The target is a tail fiber protein.

Target sequence: MEVAPASASVSGNGASEVLHTVNIPPGETWLVAVVGAGSTSASGSYLPQIRIGDAATPQNSGHFAAAAIMSESGDVVFISLSGGSSSFTGHVYTVKM

Starting binder sequence: SKEDYEALLLAENIIYDDAEEIVKEIEDDGDEEDEKMKKEIKENADKAVKQLRKEFEEFLKKQ

Structure prediction before any mutation:
Amino acid sequence: MEVAPASASVSGNGASEVLHTVNIPPGETWLVAVVGAGSTSASGSYLPQIRIGDAATPQNSGHFAAAAIMSESGDVVFISLSGGSSSFTGHVYTVKM
Amino acid sequence: SKEDYEALLLAENIIYDDAEEIVKEIEDDGDEEDEKMKKEIKENADKAVKQLRKEFEEFLKKQ
């Protein structure tokens, strides 16, 4: 049974910063989850996003972010900070389906 | 398949377990802002799990 997750620690500080990239091999579908805490910039709260290609899908706002997707083979999945100055510290989990 | 459901449950548990760990670190102060952060964390974890379940159902339909 290959259900054990792989994990990686992520952290970042800044606007529109790529924190982690997940490359899904051809012919596979992966589950990708992100959990972590973030801090606000001087003007507000900003959240990391899970993106597939160029699309942006905001998942959370405030001091904590949690986001999860299932993504198909050949997709590039990345986690980035959205807007303003902010910081994020957390973990990315991947489970092969 | 059963392996697919097991992967979903594992991810849900990871999200909730990590959210609980973060909440524990906030409880030391007992401040109103800390209570708001705890609620935000739980709400965001629930949203992530709900979104994941929706995507999993679409994944099963493609099987």

All structures and effects on binding described here are computed predictions, not laboratory measurements.

## Step 1: Positions 7, 8, 40 and 41

Changing the binder's A to G at position 7, L to F at 8, E to F at 40 and I to V at 41 is expected to hurt greatly. E40 originally hydrogen-bonds to the backbone of target G62, which phenylalanine's side chain cannot do, and glycine may loosen the first helix. The variant has no reliable placement on the target, so these reasons are inferences.

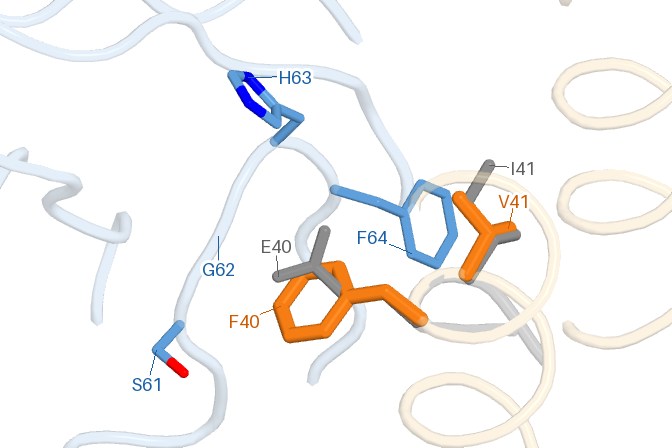
E to F at 40 and I to V at 41, overlaid on the earlier pose near target G62 and F64, with old side chains gray, new ones orange and target residues blue. The close-ups each come from a single predicted structure, whose polar contacts are dashed; a bond that most other predictions lack is treated as absent in the text.

## Step 2: Positions 3, 40, 48 and 55

Together, E to L at position 3, E to Q at 40, A to D at 48 and E to N at 55 are expected to hurt badly. Binder A48 lies against target A66 and A67, where aspartate might bury a charge. The new contacts cannot be predicted with confidence.

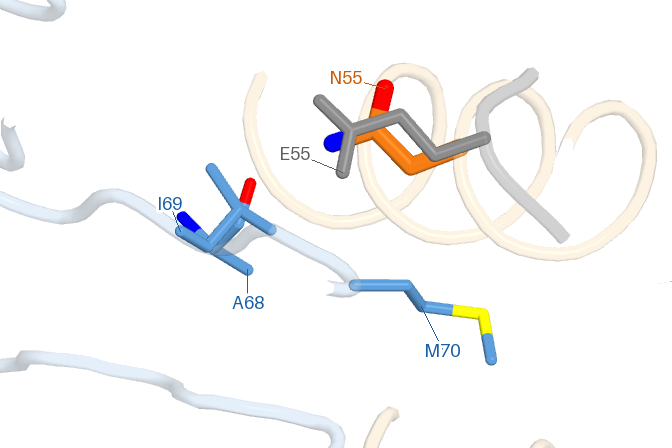
E to N at 55, overlaid on the earlier pose near target I69 and M70.

## Step 3: Positions 4, 7, 10 and 15

D to I at position 4, A to I at 7, L to V at 10 and I to A at 15 are also expected to hurt greatly. Isoleucine may crowd target M97, which binder A7 touches, while alanine at 15 may fall short of target A33. No dependable pose emerges to check either idea.

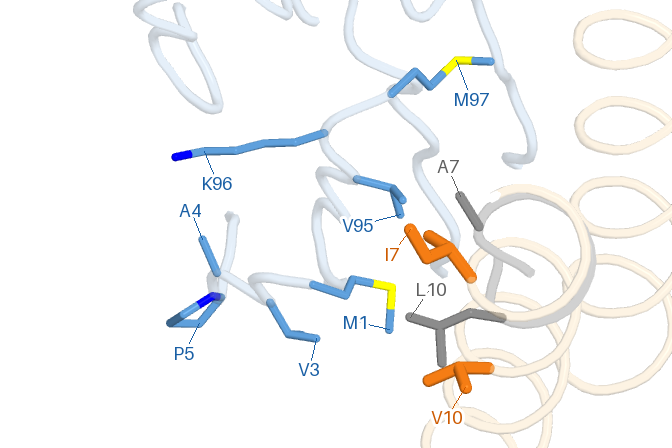
A to I at 7 and L to V at 10, near target V3, P5 and M97.

## Step 4: Positions 10, 18, 48 and 59

Replacing L with S at position 10, D with N at 18, A with Q at 48 and F with V at 59 is expected to hurt. Binder L10 covers target V3, A4 and P5, and binder F59 meets target T29, M70 and M97. Smaller residues may cover these largely nonpolar patches poorly, though the variant's position is uncertain.

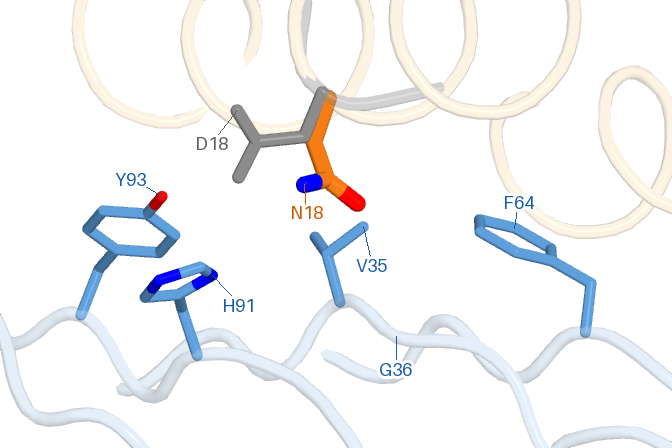
D to N at 18, overlaid on the earlier pose near target V35 and Y93.

## Step 5: Positions 37, 41, 45 and 55

M to K at position 37, I to T at 41, A to E at 45 and E to V at 55 are expected to hurt. Glutamate at 45 could bring charge beside target F64 and A66, and valine's side chain cannot keep binder E55's hydrogen bond to the backbone of target M70. The docking is again unresolved.

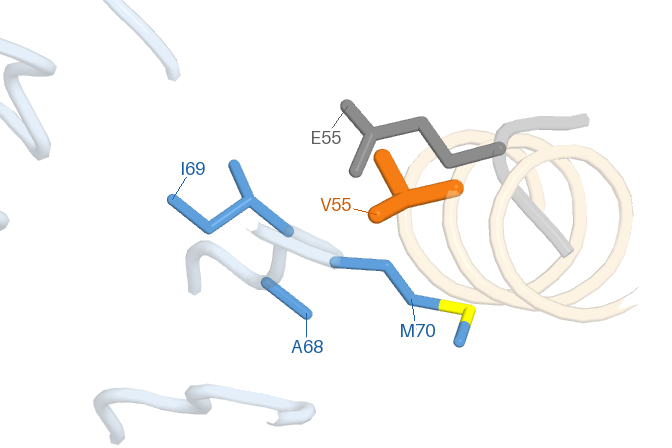
E to V at 55, overlaid on the earlier pose near target I69 and M70.

## Step 6: Positions 15, 52, 55 and 56

With I to Y at position 15, L to Q at 52, E to L at 55 and F to W at 56, the changes are expected to hurt. Binder L52 rests on target L31, A68 and I69, a greasy surface that probably suits glutamine less. Without a trustworthy pose, the cause stays open.

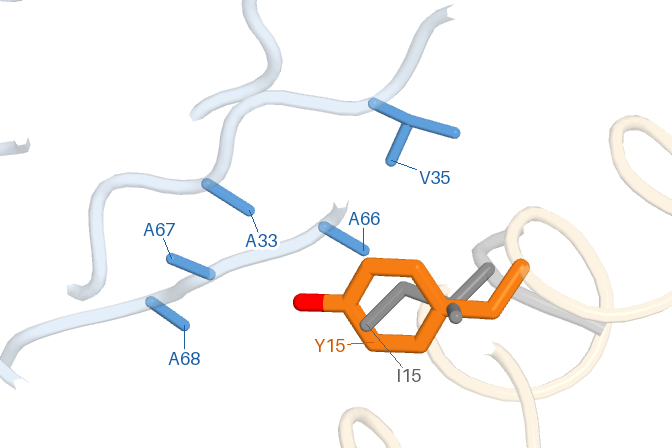
I to Y at 15, near target A33 and V35.

## Step 7: Positions 22, 52, 55 and 56

I to E at position 22, L to W at 52, E to V at 55 and F to Y at 56 are expected to hurt. Glutamate replaces a nonpolar contact with target F64, and tryptophan may be too bulky at 52. This pose is also uncertain.

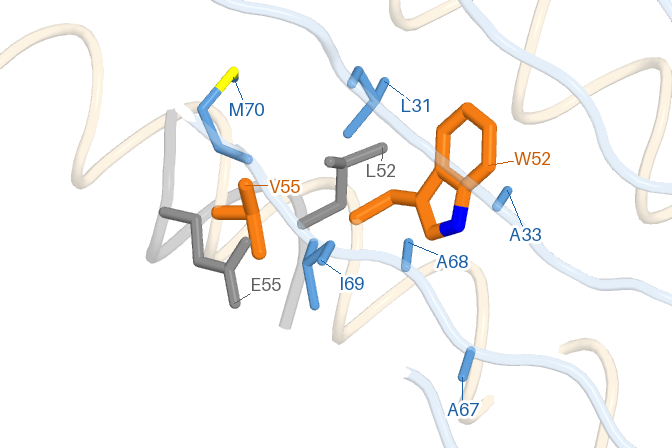
L to W at 52 and E to V at 55, near target L31, I69 and M70.

## Step 8: Positions 6, 40, 44 and 59

Combining E to K at position 6, E to K at 40, N to P at 44 and F to I at 59 is expected to hurt. Binder N44 hydrogen-bonds to the backbone of target S61 and F64. Proline cannot do this and may kink the second helix, though no reliable pose shows it. The starting binder remains the working design.

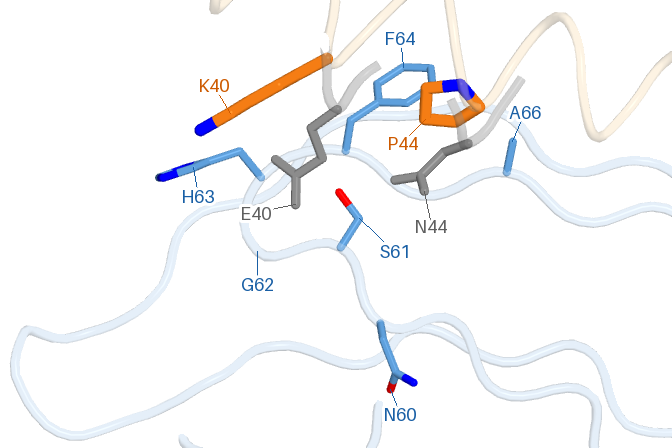
N to P at 44 and E to K at 40, near target S61, G62 and F64.

## Step 9: Positions 18, 22, 33 and 41

D to S at position 18, I to Y at 22, E to L at 33 and I to A at 41 are expected to help, and all enter the working design.

Binder I22 touches target G36 and F64; the larger tyrosine reaches A37, T40, H63 and F64 and hydrogen-bonds to the S39 backbone. At 18, serine gives up a hydrogen bond to target Y93 but keeps V35 and adds F64. Binder L33 newly meets target A42, and binder A41 still touches target F64. The smaller residues may make room for the tyrosine, but the credit belongs to the group.

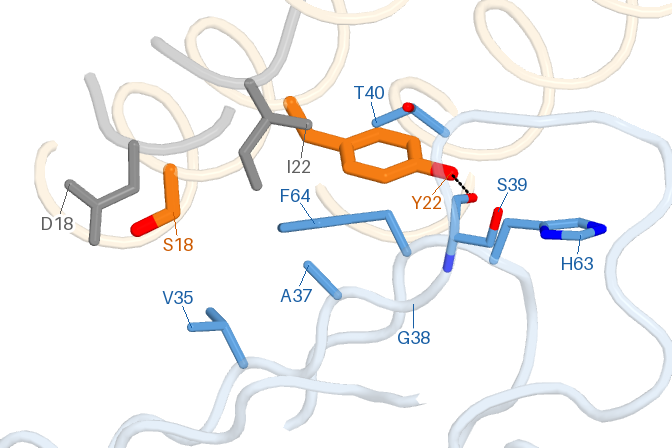
I to Y at 22 and D to S at 18, near target V35, A37, S39, H63 and F64.

## Step 10: Positions 34, 55 and 59

D to N at position 34, E to Q at 55 and F to Y at 59 are expected to make little difference and are not kept. Glutamine preserves the hydrogen bond to target M70's backbone, which needs no charge. Tyrosine keeps target M70 and M97 but loses T29.

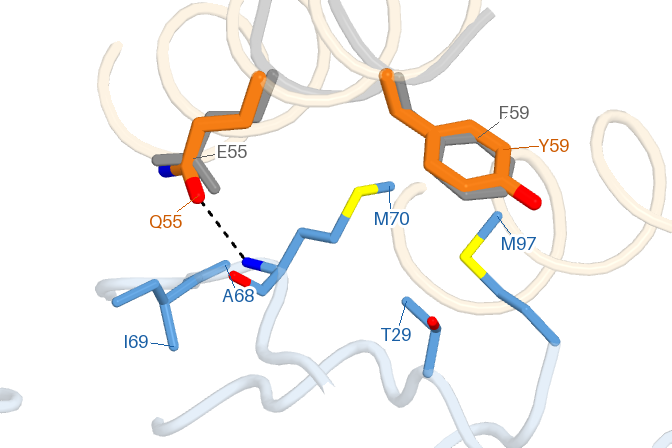
F to Y at 59 and E to Q at 55, near target T29, M70 and M97.

## Step 11: Positions 29, 34, 44 and 56

The set D to N at position 29, D to E at 34, N to A at 44 and F to L at 56 is expected to hurt greatly. Alanine loses hydrogen bonds to target N60, S61 and F64, while leucine keeps target M70 but loses M97. Positions 29 and 34 have little contact to lose. These effects cannot be separated here.

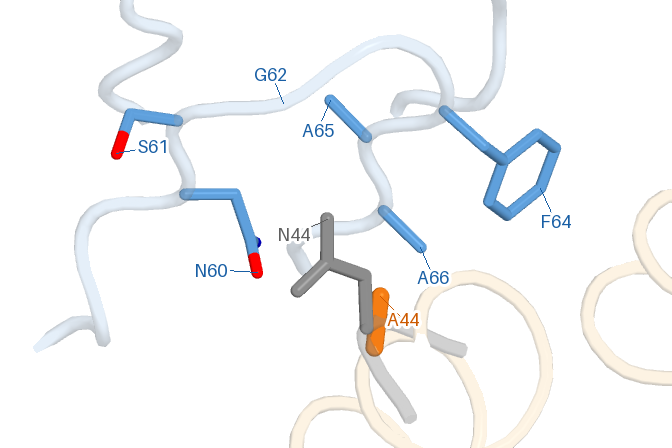
N to A at 44, near target N60, S61 and F64.

## Step 12: Positions 25, 29, 47 and 59

E to L at position 25, D to T at 29, K to E at 47 and F to E at 59 are expected to hurt. The first three sites at most graze the target. At 59, glutamate retains only target M70, losing T29 and M97, which suggests that an aromatic ring suits these methionines better than a charge.

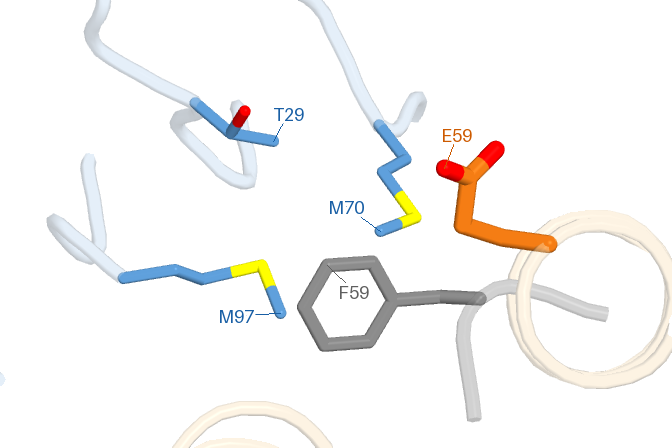
F to E at 59, near target T29, M70 and M97.

## Step 13: Positions 52, 56 and 62

Changing L to E at position 52, F to W at 56 and K to R at 62 is expected to hurt. Arginine forms a salt bridge with target E72, and tryptophan keeps both target methionines, M70 and M97. Glutamate, however, loses target I69 and puts charge on a nonpolar surface, plausibly outweighing the gain.

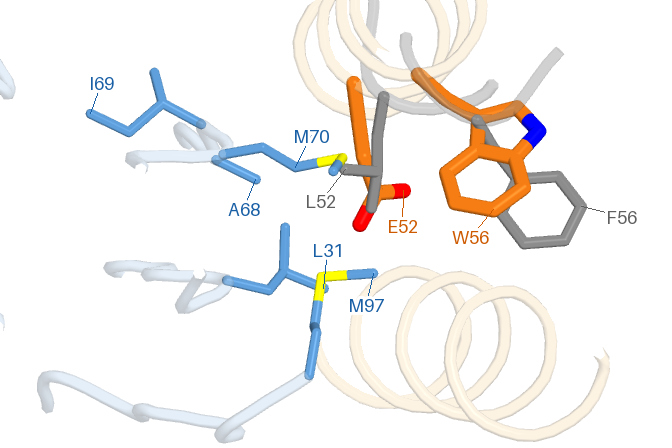
L to E at 52 and F to W at 56, near target I69, M70 and M97.

## Step 14: Positions 3, 6, 10 and 55

E to R at position 3, E to L at 6, L to V at 10 and E to Q at 55 are expected to help, and join the working design. Binder position 3, previously without steady contact, now hydrogen-bonds to the backbone of target E2 and touches V3. Valine trades target M1 for P5, leucine at 6 only brushes target V3, and glutamine keeps its hydrogen bond. Closer packing on the target's N-terminus may explain the gain. Valine at 10 also appears in step 3, so context matters.

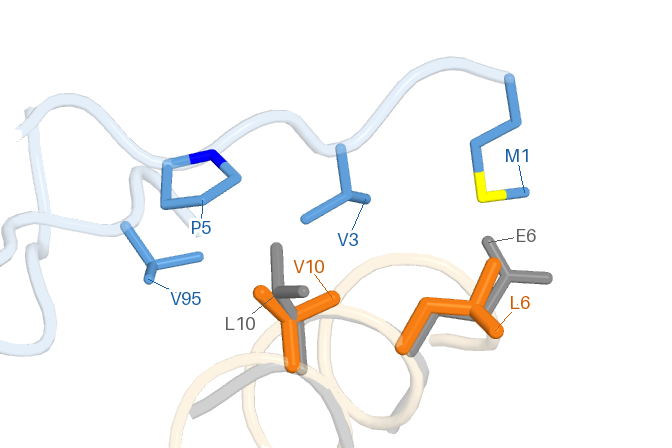
L to V at 10 and E to L at 6, near target M1, V3, P5 and V95.

## Step 15: Positions 3, 25 and 44

R to N at position 3, E to S at 25 and N to A at 44 are expected to leave binding about the same, and are set aside. Hydrogen bonds vanish at both 3 and 44, while asparagine at 3 picks up target M1. The contacts do not explain this tolerance, but it cautions against blaming alanine alone for step 11.

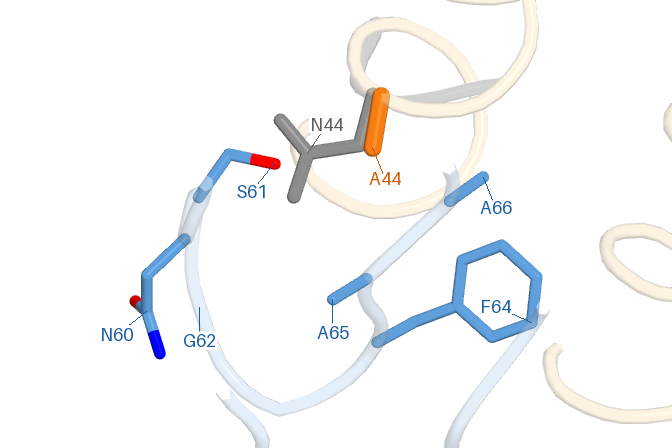
N to A at 44, near target N60, F64 and A66.

## Step 16: Positions 11, 59 and 62

A to M at position 11, F to Y at 59 and K to R at 62 are expected to help, and are carried forward. Alanine touches only target L31, whereas the long, flexible methionine spans L31, V32, A33, Y93, T94 and V95, apparently filling unused space across two strands. Tyrosine adds target T29, and arginine pairs with target E72. No variant isolates any one contribution.

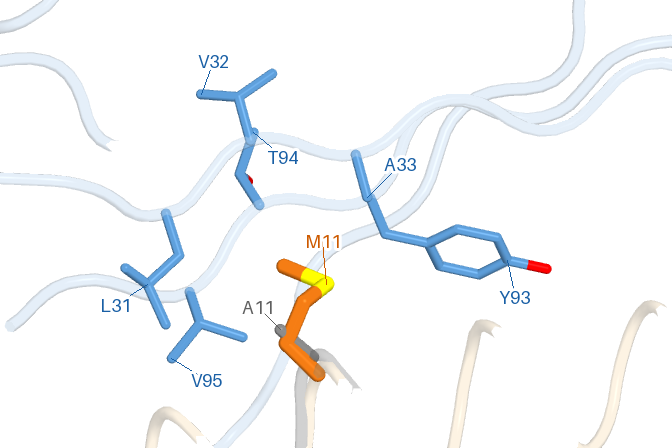
A to M at 11, near target L31, A33, Y93 and V95.

## What this target wants

The best design combines steps 9, 14 and 16 and is predicted to bind far better than the start.

Final binder sequence: SKRDYLALLVMENIIYDSAEEYVKEIEDDGDELDEKMKKEAKENADKAVKQLRKQFEEYLKRQ

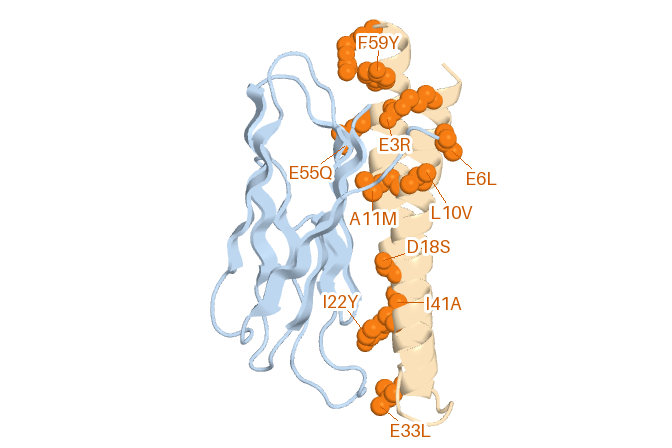
The final complex, with the target pale blue, the binder pale orange and changed side chains as orange spheres.

The predictions favor two helices covering a largely nonpolar sheet. On the binder's first helix, they favor nonpolar residues at 10, 14 and 15, a long one at 11, and tyrosine at 22 beside target F64, accompanied by small residues at 18 and 41. On the second, they favor alanine at 48, leucine at 52 and aromatic rings at 56 and 59 against target M70 and M97.

Polar contacts complete the modelled interface: arginines at binder positions 3 and 62, and a hydrogen-bonding side chain at 55. The bonds made by binder R3 and N44 appear dispensable in at least one setting.

The predictions discourage charge at 48, 52 or 59, proline at 44, and giving up the ring at 56. Because every replacement is tested alongside others, each preference remains an inference.